Substitutions in a minibinder against a DUF2703 domain-containing protein

The starting design was an 82-residue helical minibinder that rested helices 1 and 3 against a mostly loop-built surface of its target, a DUF2703 domain-containing protein. However plausible they look, all structures and binding effects here were computed, not measured.

Target: MKVRFFYSEDCPSHDEALERLRKVMGEEGIRDEIEVVRVDSSEDAEKLKFIGSPTLLINGRDIDPPTNPYYALTCRAYRLEDGRISPLPSETMIRKAIRKAAAEGS

Starting design: SKKRFLRNIIENLFRKNGKYSEESVDRLHELVLKIAEKYGLTKADMAFLASQYLKAALKNPELLEKITEEGVEELYNELFLQ

The two are predicted to dock like this:
Amino acid sequence: MKVRFFYSEDCPSHDEALERLRKVMGEEGIRDEIEVVRVDSSEDAEKLKFIGSPTLLINGRDIDPPTNPYYALTCRAYRLEDGRISPLPSETMIRKAIRKAAAEGS
Amino acid sequence: SKKRFLRNIIENLFRKNGKYSEESVDRLHELVLKIAEKYGLTKADMAFLASQYLKAALKNPELLEKITEEGVEELYNELFLQ
């Protein structure tokens, strides 16, 4: 599966999010490489359809698809399964997206 | 320090999104620090709050025209409280 990780250096949570992504991929037996992309300008955010740091795509699909995307060089807010708002995706959110992609590819 | 870390983050976010104004950066910095002290926010929490304020302001420019303690605290409540 194709895994892409987009981030902004100005949002401090991206290191932890990348470690979490690596951890869950390892637990699920996914050995594919992660393409890590730094987004440095609002022009690049527009081109890449970047809605905030971090953004995780699996096979081109966002792990938490937006309903009204706004492209900007800002930090992302994830609504977690328990209702909390977090700058990081949960392990559950990542695992669900990975398993969905794996099921679609078989 | 938390103060310098936060100032740098706010300034970079504003500049990179084409919204830099010394007055707006100073005001948001002051208010986020005030909220951070009141509620014990980490560096990461402060950066998150500031970034979400700018994100809201990109959608509604009135939020940069008048940055208020009430407005920043309302956003804090939305992000950090259930």

Target residues are labelled as such, and all others belong to the binder. On helix 1, Phe5 lay against target Pro12, while Ile9, Asn12 and Leu13 gathered around target Asp10. Lys16 formed salt bridges with target Glu9 and Asp10, and Asn17 hydrogen-bonded to the backbone of target Leu73.

On helix 3, Ala47 touched target Pro12, and Phe48 covered target Ala77, Ile85, Ser86 and Pro87. Ser51 and Gln52 hydrogen-bonded to the backbone of target Cys75, Lys55 leaned on target Thr74, and Leu58 and Lys59 met target Tyr70. Each variant was made from, and compared with, the template, meaning the best design up to that point.

1. L58R + K59V gave a much poorer predicted binder. Both original residues had rested against target Tyr70, and the variant could not be placed reliably. A new charge beside a shortened, branched side chain may have suited the aromatic ring badly.

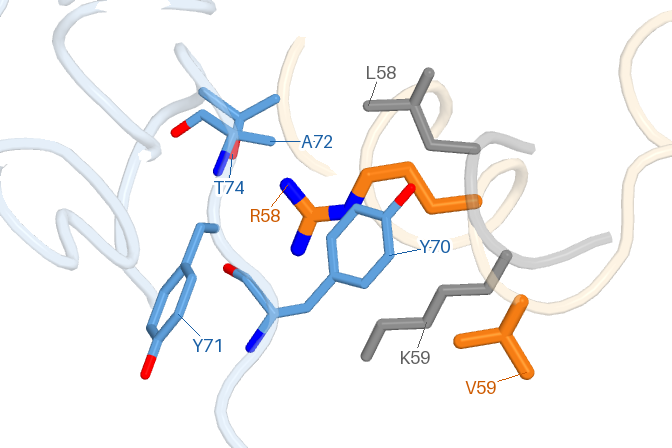
L58R + K59V overlaid on the template's pose near target Tyr70 and Thr74, with old side chains gray, new ones orange and target residues blue. Throughout, dashed lines are the polar contacts of just the one model drawn; a bond that most other predictions lack is treated as absent in the text.

2. With I9L + S51L + E78D, predicted affinity was far lower, and no dependable binding mode emerged. Ile9 had touched target Asp10, while Glu78 only grazed target Ile85. Leu51 was a plausible cause, since it put bulk where a small hydroxyl had bonded to the backbone of target Cys75.

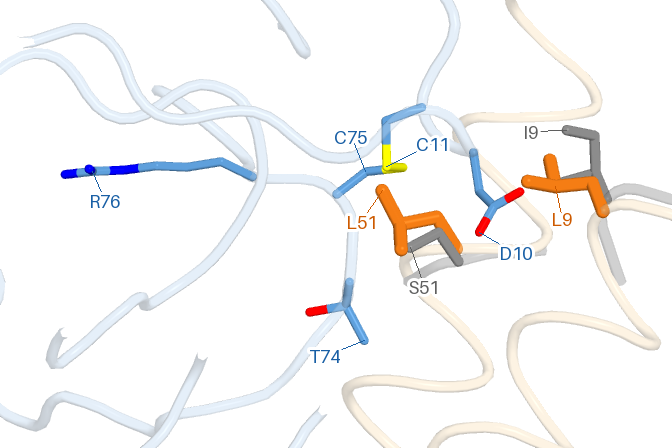
I9L + S51L overlaid on the template's pose near target Asp10 and Cys75.

3. F48R + L58H made the modelled interface deteriorate severely, leaving the binder's position uncertain. Phe48 had covered the largely nonpolar patch around target Ile85, and Leu58 had lain against target Tyr70. More polar side chains probably matched these surfaces less well.

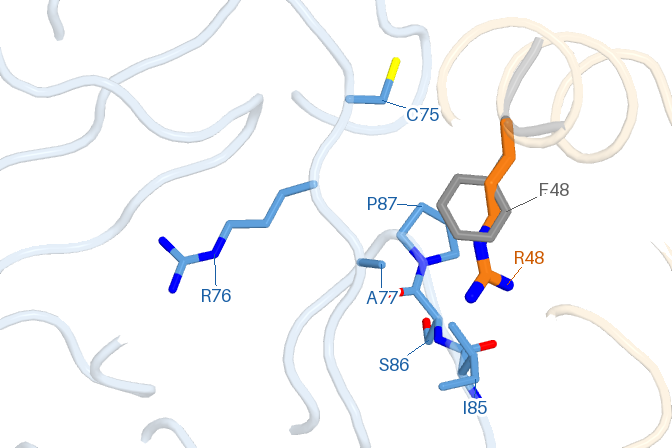
F48R overlaid on the template's pose near target Ala77, Ile85 and Pro87.

4. A44K + K55N + G71N produced a better predicted binder, which became the template. Whereas Ala44 had only brushed target Pro12, Lys44 lay against it and formed a salt bridge with target Glu16. Asn55 kept the contact with target Thr74 and added hydrogen bonds to it and to the backbone of target Cys75. Position 71 stayed off the interface, so the gain probably came from 44, 55 or both. Elsewhere, Leu79 reached target Ile85 and Ile9 moved from target Asp10 to Pro12, while Lys16 lost its bridge to target Glu9 and Ser51 its hydrogen bond.

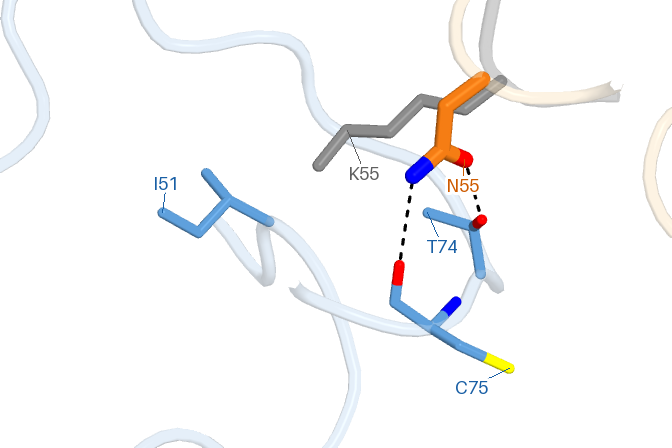
K55N beside target Thr74 and Cys75.

5. Predicted affinity was much lower for K16V + F48W + L58V. The binder sat differently, with Val16 at target Ala77 and Arg79, Trp48 at target Pro12 and Pro87, and Val58 away from target Tyr70. Removing the salt bridge to target Asp10 while reshaping two hydrophobic contacts may have undone the original fit.

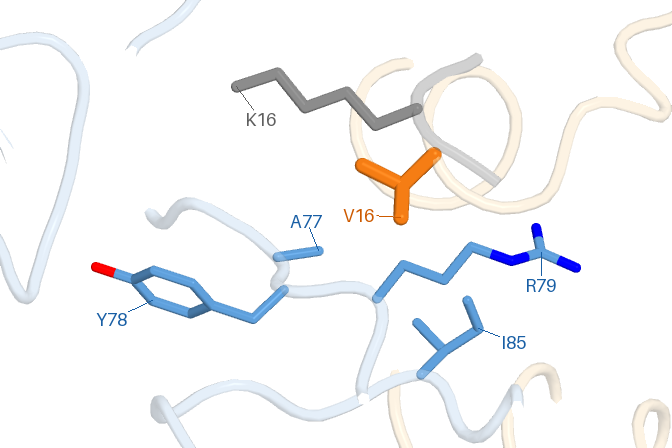
K16V near target Ala77 and Arg79, with the template overlaid on the variant's pose.

6. After F5M + K59E + E78Q, the modelled interface deteriorated. Met5 did not keep phenylalanine's contact with target Pro12, which Ile9 also left, and Glu59 let go of target Tyr70. Position 78 remained marginal, so lost packing against the two target rings seemed the likelier explanation.

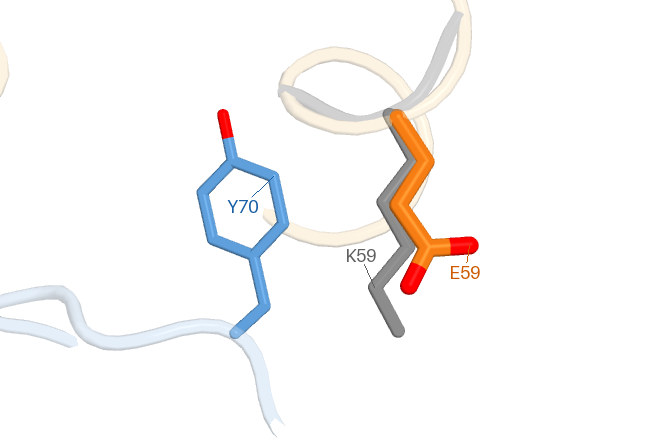
K59E with target Tyr70.

7. K44Y + Q52V + L58V was a far poorer predicted binder, with no trustworthy placement. Tyrosine could not replace the salt bridge to target Glu16, nor valine the side-chain hydrogen bond to target Cys75, and Val58 had less reach toward target Tyr70. Any of these could have mattered.

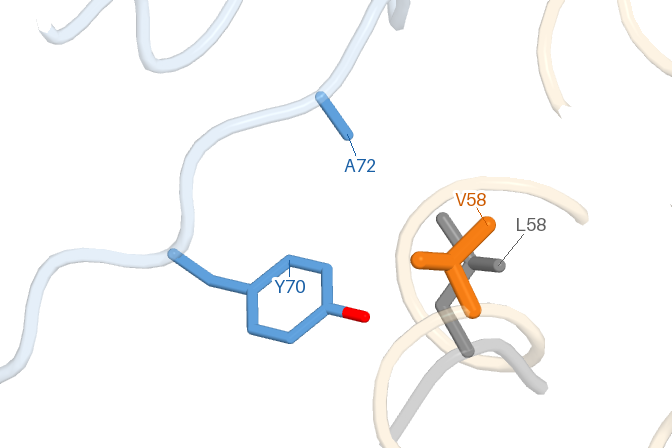
L58V with target Tyr70 and Ala72.

8. K2S + K44A lowered predicted affinity. Position 2 had no lasting target contact in either form, whereas returning to Ala44 gave up both target Pro12 and the salt bridge with target Glu16. This suggested that Lys44 was useful, although an indirect effect of Ser2 could not be excluded.

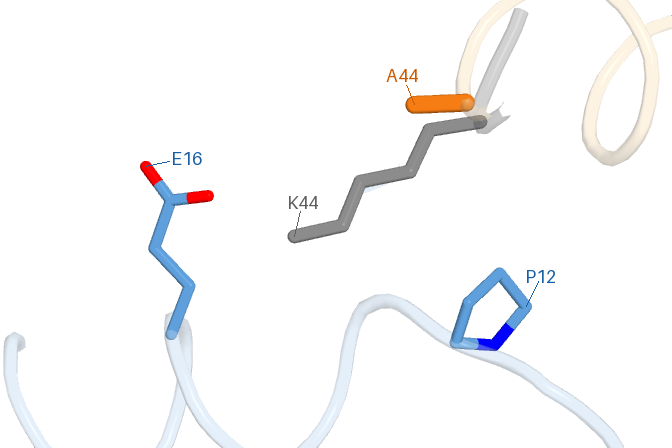
K44A with target Pro12 and Glu16.

9. K44V + F48L + Q82E yielded a poorer predicted binder. Leu48 touched the same target residues as phenylalanine had, but Val44 traded target Pro12 and Glu16 for target Pro87, and Glu82 left target Arg84. New contacts, from Gln52 to target Ala77 and from the Glu78 backbone to target Arg79, apparently did not compensate.

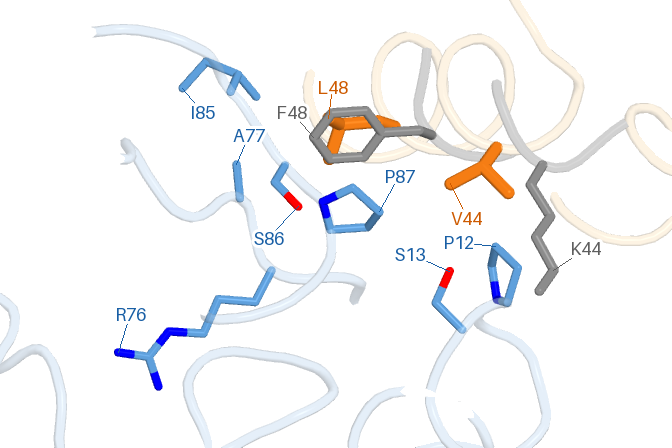
K44V + F48L near target Pro12, Ala77, Ile85 and Pro87.

10. With L58E + L79W + Q82R, the modelled interface deteriorated sharply. In a different binding arrangement, Glu58 paired with target Arg79 instead of lying against target Tyr70, and positions 79 and 82 lost target Ile85 and Arg84, respectively. A new salt bridge was evidently no guarantee of a better fit.

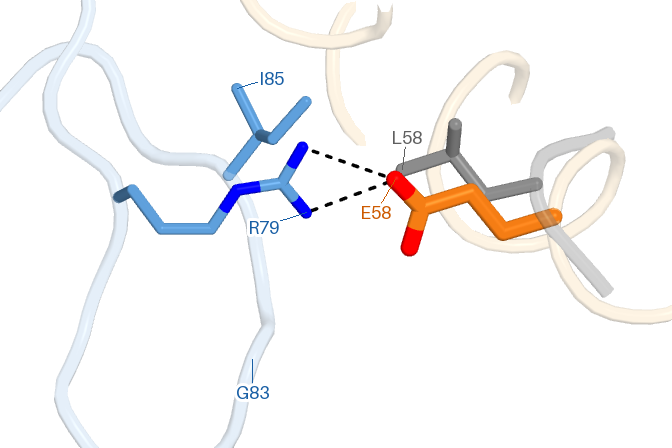
L58E near target Arg79, with the template overlaid on the variant's pose.

11. N12Y + N17E + Q52N had far lower predicted affinity, and its docking was unresolved. The original amides had hydrogen-bonded to target Asp10 and the backbones of target Leu73 and Cys75. Such bonds depend on reach and donor groups, which bulky tyrosine, charged glutamate and shorter asparagine may have failed to match.

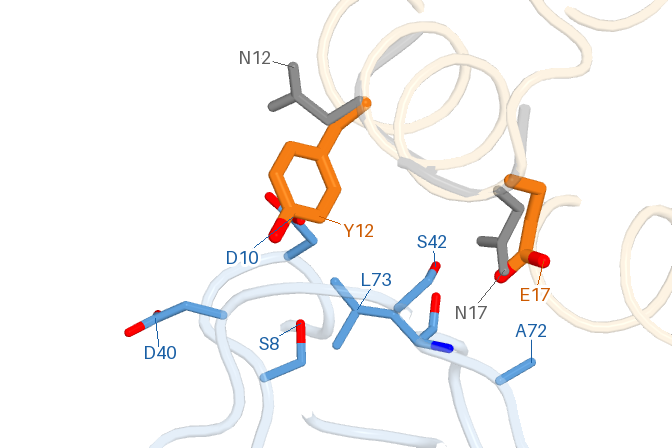
N12Y + N17E overlaid on the template's pose near target Asp10 and Leu73.

12. F5R + S51T + L79F made a much poorer predicted binder. Thr51 and Phe79 retained their respective partners, target Cys75 and Ile85. However, Arg5, Ile9 and Ala47 all lost target Pro12, and Lys44 lost its bridge to target Glu16. The damage appeared to centre on the proline's surroundings, though no single substitution could be blamed.

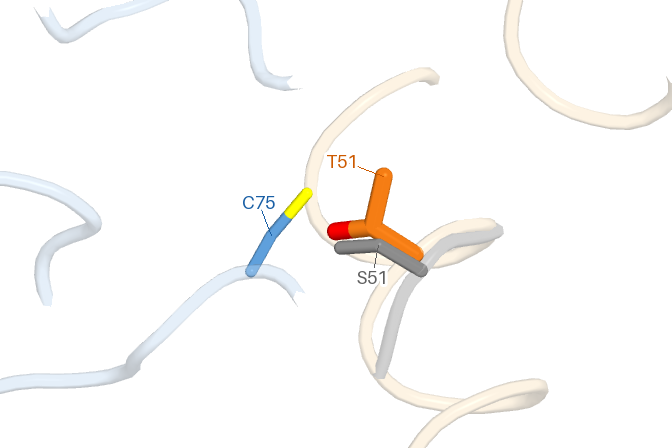
S51T beside target Cys75.

13. With L13Q + K59Q, the modelled interface improved, and both substitutions entered the template. Leu13 had simply rested against target Asp10 and Cys75, whereas Gln13 hydrogen-bonded to the aspartate's backbone. Gln59 preserved the contact with target Tyr70. Ile9 returned from target Pro12 to Asp10, Lys16 regained target Glu9, and Ser51 recovered its bond to target Cys75. An amide plausibly suited this polar loop better than leucine, but neither substitution was tested alone.

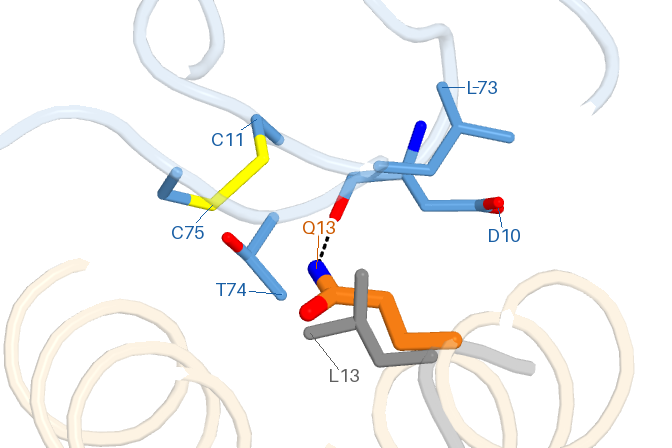
L13Q near target Asp10, Cys11 and Cys75.

14. K16S + Q52L left predicted affinity much lower. The binder adopted another orientation, in which Ser16 had no stable partner and Leu52 lay against target Ala77 and Pro87. Nonpolar contact seemed a poor exchange for the salt bridges to target Glu9 and Asp10 and the hydrogen bond to target Cys75.

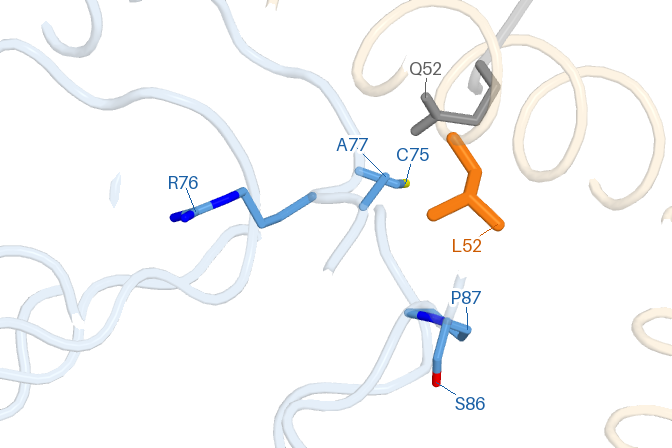
Q52L near target Cys75, Ala77 and Pro87.

15. N12H + N55S + Q59V was a far poorer predicted binder. His12 and Ser55 still hydrogen-bonded to target Asp10 and Thr74, respectively, and Val59 still met target Tyr70. Some packing disappeared at positions 9, 12 and 55, but the contacts did not readily explain so large a drop.

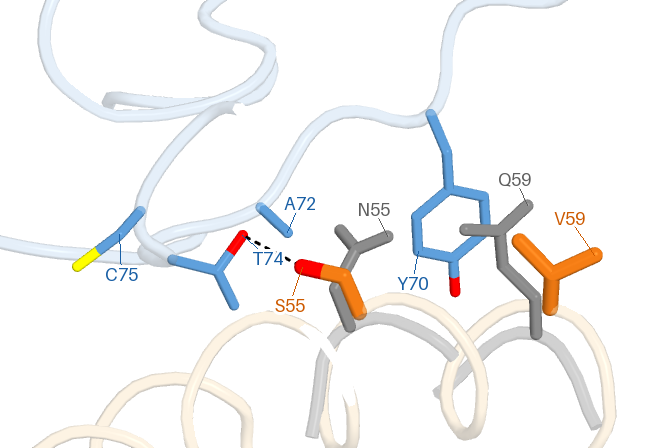
N55S + Q59V with target Tyr70 and Thr74.

16. Under K16V + F48W + L54I, the modelled interface deteriorated greatly. Trp48 gained a hydrogen bond to the backbone of target Arg76, but Val16 lost the lysine's salt bridges, and Ile54 lacked leucine's contact with target Thr74. The binder shifted, and Phe5, Ile9 and Gln13 lost interactions too, suggesting that helix 1 had loosened.

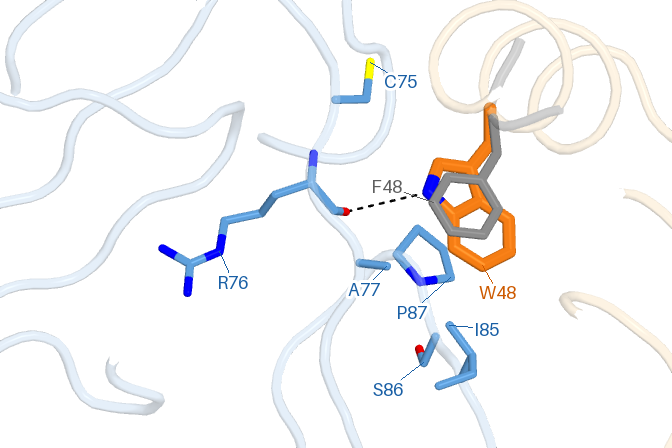
F48W near target Arg76, Ile85 and Pro87.

17. For F5I + Q13K, predicted affinity was far lower. Ile5 failed to hold target Pro12, and Lys13 merely skimmed target Asp10, without glutamine's hydrogen bond. Ile9 and Asn12 also lost that aspartate, although Asn55 gained a bond to the backbone of target Cys75. Placing a positive charge near the acid did not create a salt bridge.

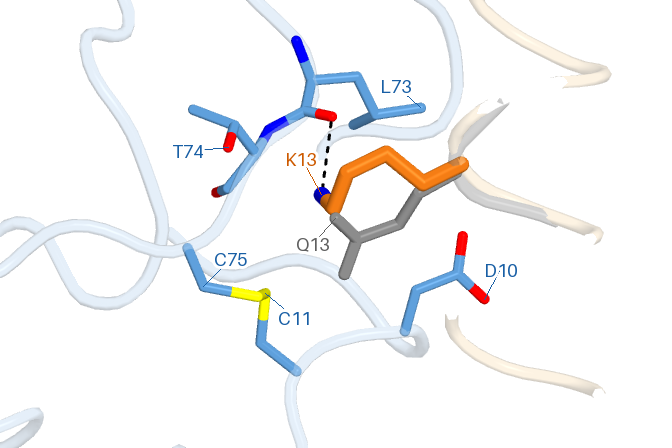
Q13K near target Asp10, Cys11 and Cys75.

18. Q13F + K16S resulted in a poorer predicted binder. The binder slid so that both positions left target Asp10 for target Tyr70, while Phe5 moved from target Pro12 to target Asp10, Cys11 and Leu73. The polar bonds of Gln13 and Lys16 had probably helped keep helix 1 aligned.

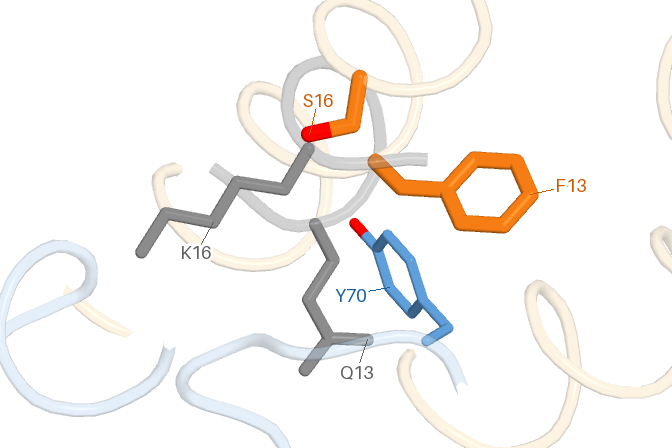
Q13F + K16S near target Tyr70, with the template overlaid on the variant's pose.

19. Q13V + S51V caused the modelled interface to deteriorate badly. Both valines ended up against target Ile85 in a rearranged complex. Their side chains could not hydrogen-bond to the backbones of target Asp10 and Cys75, which may explain the move to a nonpolar partner.

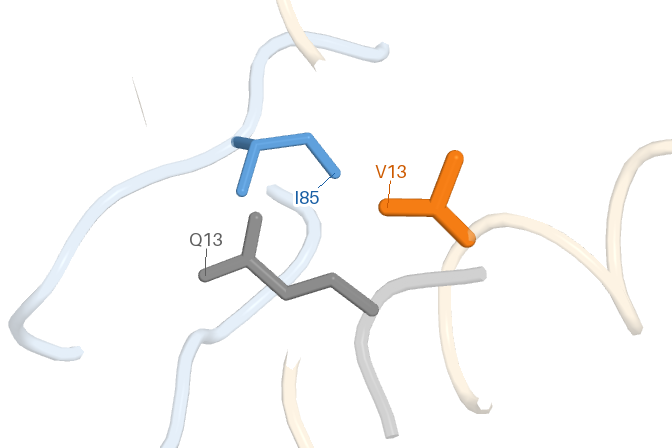
Q13V near target Ile85, with the template overlaid on the variant's pose.

The best design overall was variant 13, carrying L13Q + A44K + K55N + K59Q + G71N. It was a better predicted binder than the start, and its interface was modelled with confidence.

Final design: SKKRFLRNIIENQFRKNGKYSEESVDRLHELVLKIAEKYGLTKKDMAFLASQYLNAALQNPELLEKITEENVEELYNELFLQ

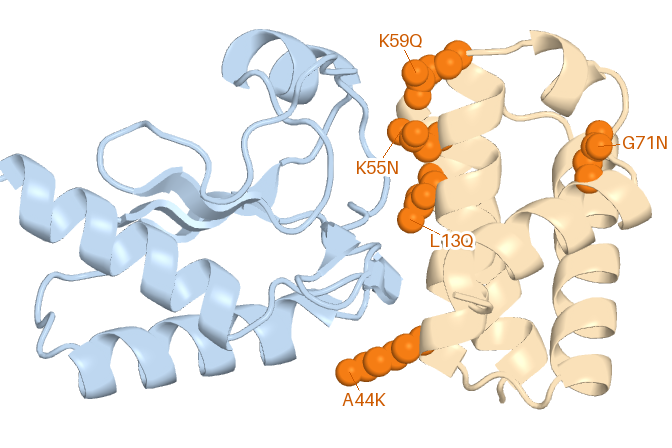
The whole final complex, with the target pale blue, the binder pale orange and side chains that differ from the start as orange spheres.

On helix 1, the predictions favored polar partners for the target's acidic loop: Asn12 and Gln13 hydrogen-bonding to target Asp10, and Lys16 bridging target Glu9 and Asp10. On helix 3, they favored another positive charge, Lys44, facing target Glu16. Along target Leu73 to Cys75, the preference was for neutral hydrogen-bonding side chains of suitable length, namely Asn17, a small Ser51, Gln52 and Asn55.

Around these polar contacts, the predictions favored hydrophobic packing: Phe5 on target Pro12, Phe48 on the patch around target Ile85 with Leu79 alongside, Leu54 on target Thr74, and Leu58 on target Tyr70, supported by lysine or glutamine at 59. They disfavored variants that removed Lys16 or Lys44, enlarged Ser51, put hydrophobic residues in place of Gln13 or Gln52, or replaced Phe5, Phe48 or Leu58, even with other nonpolar residues. Because every variant combined substitutions, these preferences for individual positions remain inferences.